# Nanobody mutations against a halobacterial output domain

The target was the halobacterial output domain-containing protein from Halorientalis.

Target sequence: MGSDRNDDGGEEGGRFRATWNPDDPDSLTDTIVNTVAEARGVDGMELSELLNDVLDPDALARVLASGSGTVTVTFTLDGQSVTVDSEGSVIVEPAAE

Starting nanobody, numbered sequentially along the chain: QVQLQESGGGLVQPGGSLRLSCAASGRGFTVRASSWFRQAPGKEREFVAVAFVGKPTPFYADSVQGRFTVSRDDAKNTVYLQMNSLKPEDTAVYYCAIDARVGSGPFRLYWGQGTQVTVSA

The two are predicted to dock like this:
């Protein structure tokens, strides 16, 4: 099957990766939304869940940047499992059905 | 202009429980998140838990997940950390930190002075 780069044939079996900048808290929201939208193959405006209903991304980013240990949080957004860590990683995978 | 007062630390046996409190006071401040960190002797400060004002889900470090519960009393600007099933490795000074702004200024983290928790037989 020919790939559109954002189908199951993507790297790592449907897993999408991106980086947010812990020194720029505004980057976390955009990174999460854009990565989830890419995983869903839609525009970010078409997501059915709002990130700010689940968490406060700017506050989370600031708290994560203040610790010396790695913190990993996982949540579901628009049917995708989102994993964010304090080192700047965002990973999005299909949630279990 | 934001002052944090922690309390509730102490000595407890393994398997026991403690409840920490952190009251924020001052004039004209707005809190966005309340969190707990801890630092054991000879180790770096590590994240424990965070609660977001107006959001349903707190987040926890893996080492405390299922044993600790963070909550807020928004009317009192107080965050709590309920610590159950305590282990010797939980021994540390526990610090609260709040993400807050004063007036129309920028959000910053404000830190308490810490409260000692000691878990030993």
């Amino acid at each position: 099957m020919g790939s559109d780069r954002n189908d199951d044939g993507g790297e790592e079996g449907g897993r999408f990766r991106a980086t947010w900048n812990p020194d720029d808290p505004d980057s976390l929201t955009d990174t999460i939304v854009n990565t989830v939208a890419e995983a869903r193959g839609v525009d970010g405006m078409e997501l059915s869940e709002l990130l700010n209903d689940v968490l406060d991304p700017d506050a989370l980013a600031r708290v994560l940047a203040s610790g010396s240990g790695t913190v990993t949080v996982t949540f579901t957004l628009d049917g995708q499992s989102v994993t964010v860590d304090s080192e700047g990683s965002v990973i999005v995978e299909p949630a279990a059905e | 202009q934001v002052q944090l007062q922690e309390s509730g630390g102490g000595l407890v046996q393994p398997g026991g429980s403690l409840r920490l409190s952190c009251a924020a006071s001052g004039r004209g401040f707005t809190v966005r998140a309340s969190s707990w960190f801890r630092q054991a002797p000879g180790k770096e400060r590590e994240f424990v838990a965070v609660a977001f004002v107006g959001k349903p889900t707190p987040f926890y470090a893996d080492s405390v997940q299922g044993r600790f519960t963070v909550s807020r009393d928004d009317a009192k600007n107080t965050v709590y950390l309920q610590m159950n099933s305590l282990k010797p490795e939980d021994t540390a000074v526990y610090y609260c930190a709040i993400d807050a702004r004063v007036g129309s200024g920028p959000f910053r983290l404000y830190w308490g002075q810490g409260t000692q928790v000691t878990v030993s037989a």

Every structure here, and every gain, loss or tie, was computed rather than measured.

## 1. V50R

V50R was predicted to be severely damaging. The nanobody's Val50, in CDR2, had grazed target Val63, whereas the arginine candidate could not be placed reliably. A long, charged side chain probably fitted poorly beside that nonpolar helix residue.

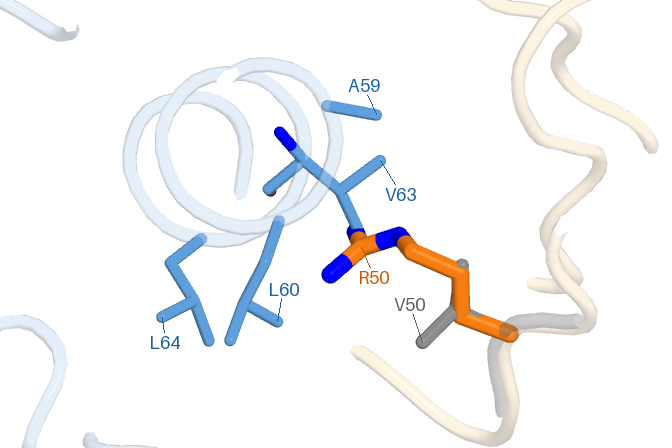
V50R overlaid on the template's pose near target Ala59, Leu60, Val63 and Leu64, with the old side chain gray, the new one orange and target residues blue. Dashes in these pictures mark polar contacts in a single prediction; the text counts only contacts that most of the models share.

## 2. F52N/F107Y

With F52N/F107Y, the candidate ranked far worse. The nanobody's Phe52 (CDR2) had covered target Leu55, Asp56, Ala59 and Leu60, while its Phe107 (CDR3) only brushed target Arg62. No dependable complex emerged. Losing a ring over a largely nonpolar patch was a plausible cause, though neither mutation was tested alone.

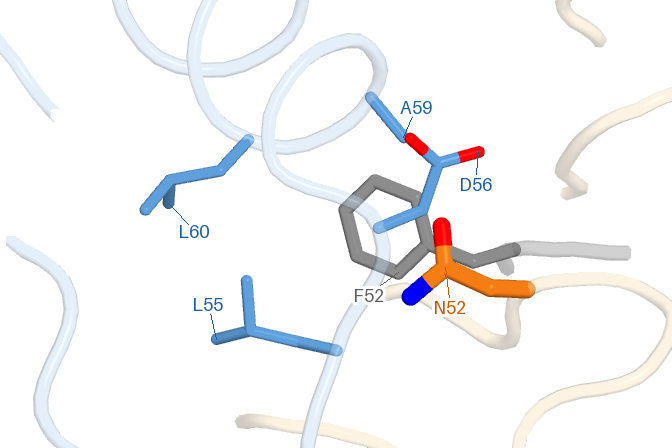
F52N beside target Leu55, Asp56, Ala59 and Leu60.

## 3. R32Y

R32Y was predicted to be tolerated, ranking about level with the template, which was kept. In CDR1, Arg32 had lain against target Asp56 and Asp58, close to the like-charged target Arg62. Tyrosine only skimmed Asp56 and Arg62, so relief from repulsion may have offset the lost contact.

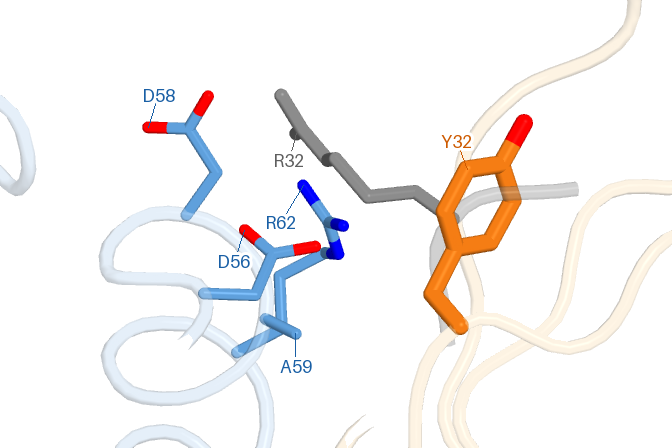
R32Y with target Asp56, Asp58, Ala59 and Arg62.

## 4. D99E/F107L

Computed binding went down with D99E/F107L. In CDR3, Asp99 had formed a salt bridge with target Arg62; the longer glutamate instead hydrogen-bonded to the backbone of target Val63. Leu107 met target Asp58, and the nanobody's Phe37 left Val63. Either mutation could have caused the decline.

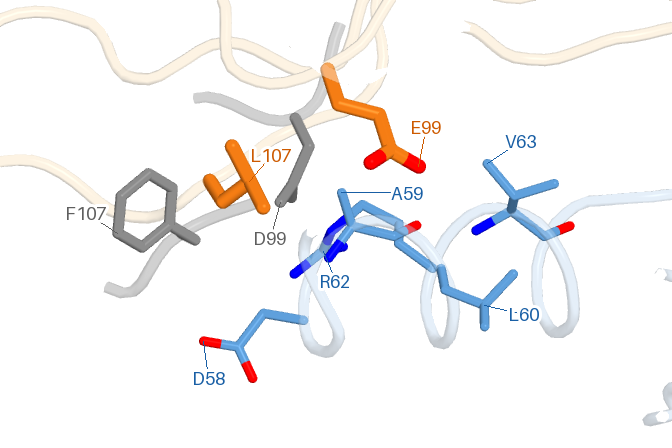
D99E/F107L against target Asp58, Ala59, Leu60, Arg62 and Val63.

## 5. K55S

The modelled interaction got weaker with K55S. The nanobody's Lys55, in CDR2, had hydrogen-bonded to the backbone of target Asn52 and rested against target Leu55. Serine bonded to the backbone of target Val54 instead, apparently a poor exchange for those contacts.

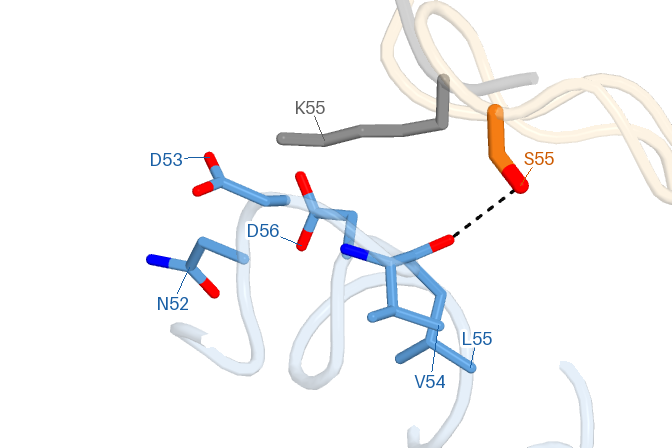
K55S next to target Asn52 through Asp56.

## 6. D99P

D99P was predicted to be advantageous and became the template. Proline gave up the salt bridge to target Arg62 and sat against target Ala59 and Val63. The nanobody's Phe107 now contacted target Asp58, Ala59 and Arg62, and its Arg32 no longer crowded Arg62. A compact, nonpolar residue seemed to suit this helix face, perhaps also by stiffening CDR3.

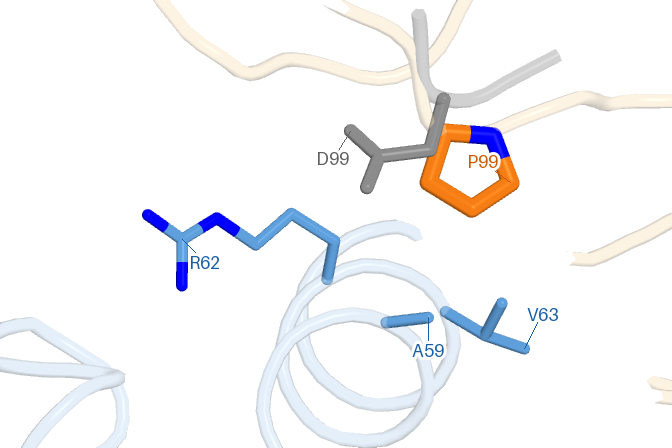
D99P facing target Ala59, Arg62 and Val63.

## 7. F52M/F59R

F52M/F59R ranked far below the new template. Both CDR2 rings were removed: Phe52 from the patch around target Leu60, and Phe59 from target Leu55, Val73 and Phe75. The prediction gave no trustworthy arrangement. Flexible methionine and charged arginine were probably poor covers for this hydrophobic surface.

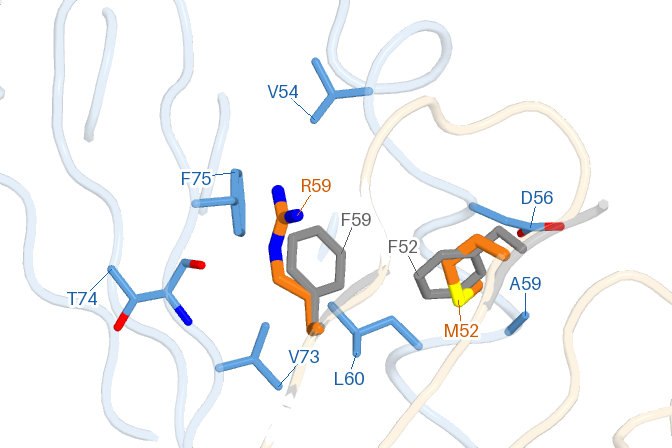
F52M/F59R overlaid on the template's pose, with target Val54, Asp56, Ala59, Leu60, Val73, Thr74 and Phe75.

## 8. R32K/F107W

Computed binding fell sharply with R32K/F107W. Lys32 kept the salt bridges that arginine made in this template to target Asp56 and Asp58. Trp107, however, only grazed target Arg62, losing phenylalanine's contacts with target Asp58 and Ala59 and its backbone hydrogen bond to Arg62. The larger ring may have fitted badly, but lysine could not be cleared.

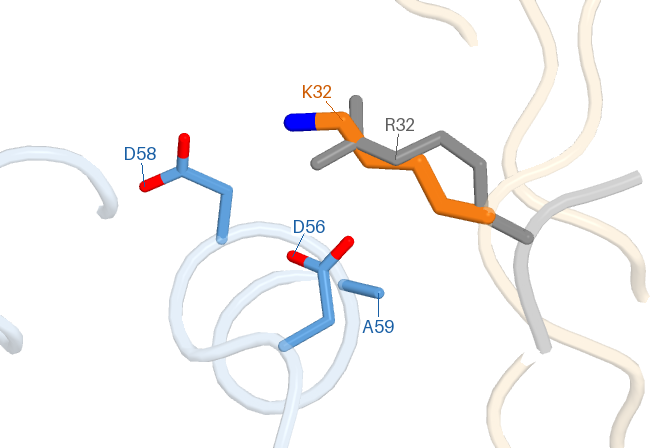
R32K near target Asp56, Asp58 and Ala59.

## 9. K55G/F107Y

K55G/F107Y ranked higher and was carried forward. Tyr107 hydrogen-bonded to target Asp56 while staying against Asp58 and Arg62. Gly55 lost lysine's bond to target Asn52, but the neighbouring nanobody Pro56 settled onto target Leu55. The new bond and contact may together have outweighed the losses, which included the salt bridge from the nanobody's Arg32 to Asp58.

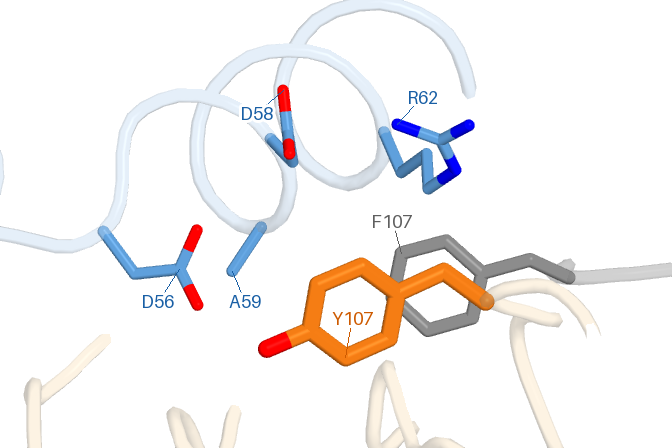
F107Y with target Asp56, Asp58, Ala59 and Arg62.

## 10. R32K/G55K

For R32K/G55K, the modelled interaction got much weaker. Lys55 regained target Asn52, Val54 and Leu55, while Lys32, like the arginine before it, made only glancing contact. Elsewhere, the nanobody's Tyr107 lost its bond to target Asp56, its Val50 left target Val63, and its Pro56 left Leu55. Restoring one set of contacts seemed to come at the expense of others.

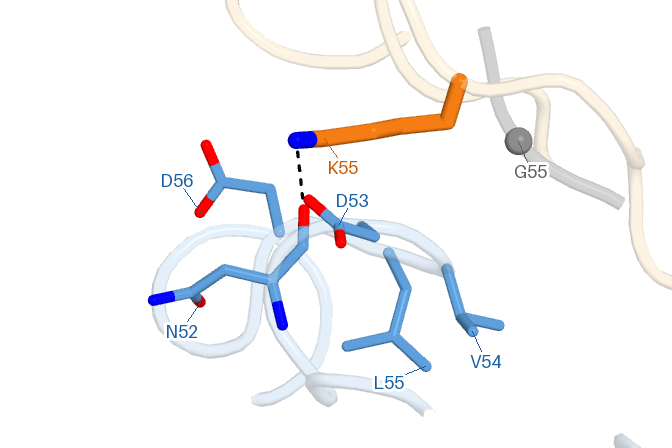
G55K beside target Asn52 through Asp56.

## 11. R32Y/A33P

R32Y/A33P was predicted to be highly damaging. The nanobody's Arg32 and Ala33 had only lightly touched target Asp56 and Ala59, respectively, yet the candidate had no reliable placement. Tyrosine had been tolerated on an earlier template, so proline may have distorted CDR1, although the changed background left this uncertain.

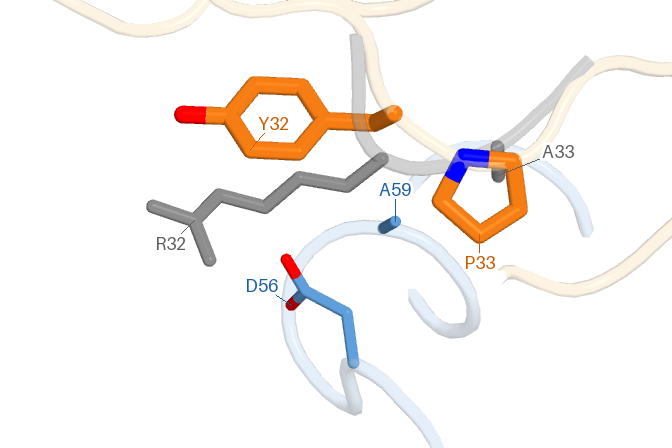
R32Y/A33P overlaid on the template's pose near target Asp56 and Ala59.

## 12. R32L

R32L ranked far lower. The nanobody's Leu32 actually made closer contact with target Asp56 than arginine had, so the contacts did not explain the drop. Arginine's charge may have helped near this acidic stretch, though the earlier tyrosine result showed that it was not always needed.

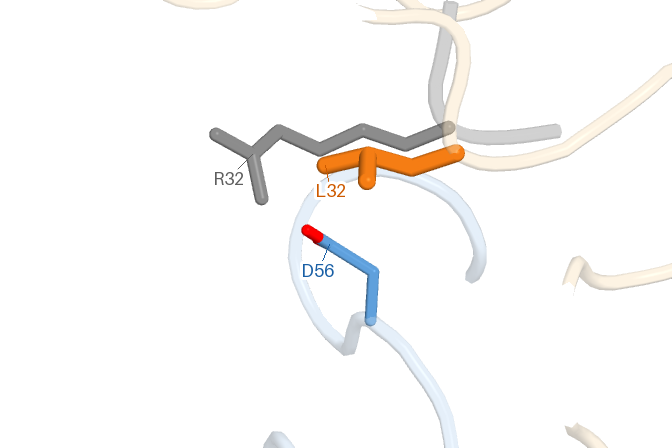
R32L next to target Asp56.

## 13. P99H/Y107H

Computed binding went down steeply with P99H/Y107H. His99 kept proline's contact with target Ala59 and added a hydrogen bond to target Asp58. His107 merely brushed Asp58, giving up tyrosine's bond to target Asp56 and its contact with Arg62. The nanobody's Ser35 also left target Val63. The added bond apparently could not make up for the looser fit.

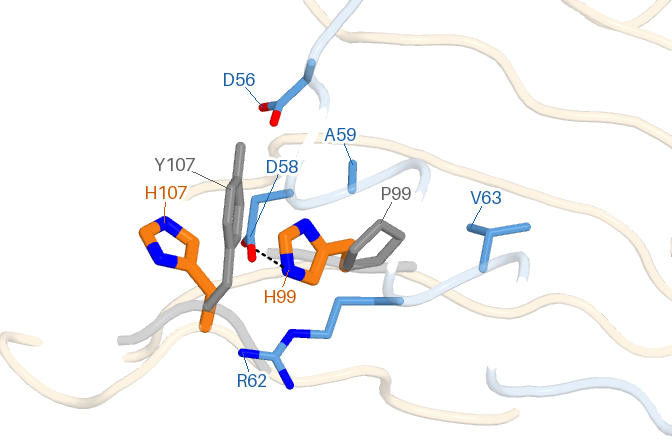
P99H/Y107H with target Asp56, Asp58, Ala59, Arg62 and Val63.

## 14. G55K/P58K

G55K/P58K ranked better and became the template. Lys55 again bonded to the backbone of target Asn52 and lay along Val54 and Leu55. The nanobody's Thr57 gained a bond to the Val54 backbone and contact with Leu55, and its Phe59 reached target Leu60. Its Pro56 left Leu55, however, and its Tyr107 lost the bond to target Asp56.

Nanobody position 58 had no consistent target contact as either residue. Since G55K had fared badly alongside R32K, its partner mattered; removing Pro58 may have let CDR2 settle differently.

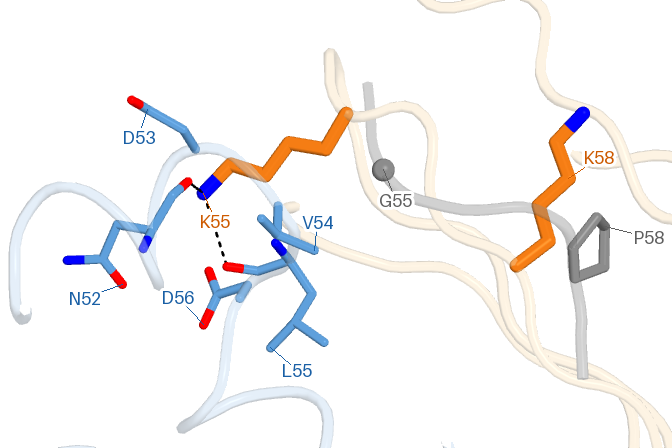
G55K/P58K, with target Asn52 through Asp56 drawn.

## 15. K55P/F59N

The modelled interaction weakened greatly with K55P/F59N. Pro55 kept only target Val54, having no way to replace lysine's hydrogen bond. Asn59 stayed by target Val73 and bonded to the Thr74 backbone, but lost target Leu55, Leu60 and Phe75. Framework contacts shifted too. A polar bond seemed a poor substitute for broad hydrophobic contact.

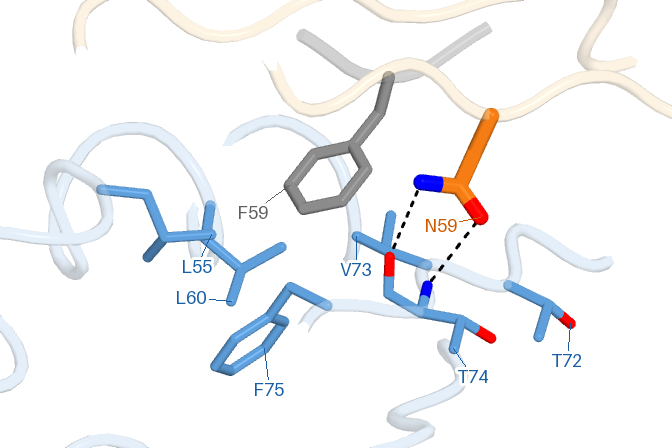
F59N among target Leu55, Leu60 and Thr72 through Phe75.

## 16. K55N/F59W

K55N/F59W also ranked far worse. Asn55 bonded to the backbone of target Val54 rather than Asn52, and the nanobody's Thr57 lost its hold on Val54 and Leu55. Trp59 touched target Val73 and bonded to the Thr74 backbone, but left Leu55, Leu60 and Phe75. Aromatic character alone evidently did not preserve the fit in this pair.

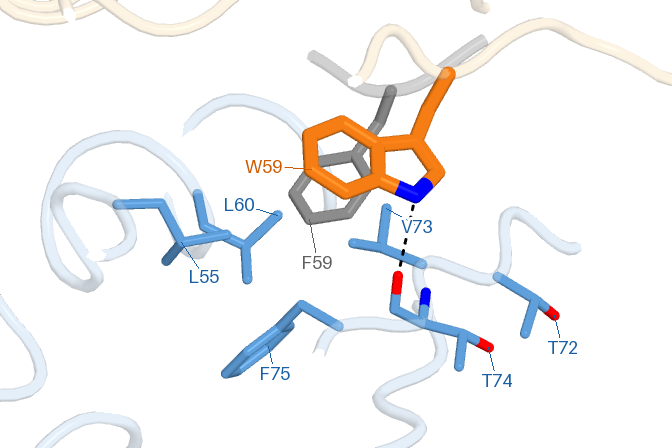
F59W among target Leu55, Leu60 and Thr72 through Phe75.

## 17. F52I/Y107E

F52I/Y107E was predicted to be strongly damaging. Ile52 retained target Asp56 and Leu60 but lost Leu55 and Ala59. Glu107 formed a salt bridge with target Arg62 while giving up tyrosine's contacts with Asp58 and Ala59, and the nanobody's Pro99 also left Ala59. The charge pair probably could not repay the loss of two broad rings.

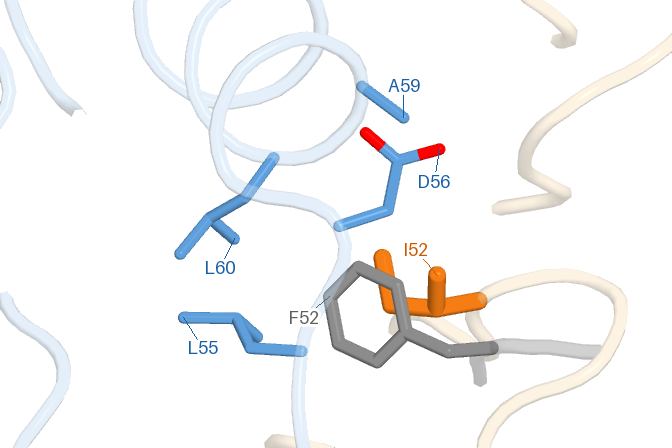
F52I beside target Leu55, Asp56, Ala59 and Leu60.

## The resulting design

Candidate 14 was the best overall, ranking far above the start with a confidently predicted interface. It carried P58K, D99P and F107Y, with Lys55 restored.

Final sequence: QVQLQESGGGLVQPGGSLRLSCAASGRGFTVRASSWFRQAPGKEREFVAVAFVGKPTKFYADSVQGRFTVSRDDAKNTVYLQMNSLKPEDTAVYYCAIPARVGSGPYRLYWGQGTQVTVSA

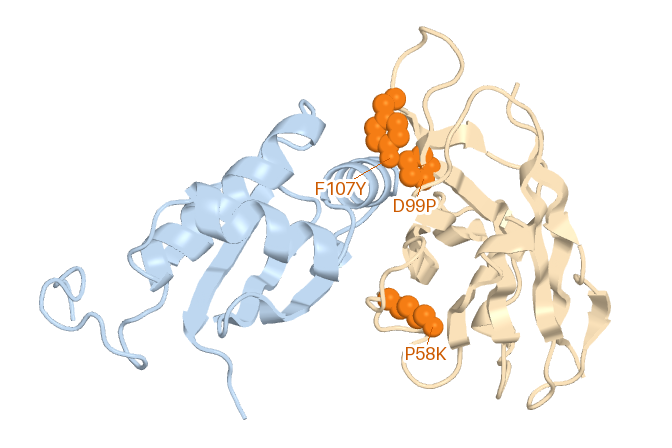
The whole final complex, with the target pale blue, the nanobody pale orange and side chains that differ from the start as orange spheres.

## What the predictions favored

The predictions favored broad nonpolar coverage of the target's helix and adjoining loop and strands. In CDR2, Phe52 covered target Leu55, Asp56, Ala59 and Leu60, while Phe59 reached Leu55, Leu60, Val73 and Phe75. Every candidate replacing either ranked far lower, though each carried a second mutation. Nanobody Val50 and framework Phe37 and Phe47 gathered around target Val63, while framework Glu44, Arg45 and Trp111 held target Ser66 and Ser68; of these, only Val50 was mutated.

In CDR3, the preferred residues were a compact proline at 99, against target Ala59, and tyrosine or phenylalanine at 107, across target Asp58 and Arg62. Nanobody Lys55 and Thr57 supplied hydrogen bonds to the target backbone, although glycine at 55 worked in one combination. Arginine remained the safest choice at nanobody position 32, beside target Asp56.

The nanobody changes to avoid were arginine at 50, leucine at 32, serine at 55 and, more tentatively, trading well-fitted rings for isolated hydrogen bonds or salt bridges.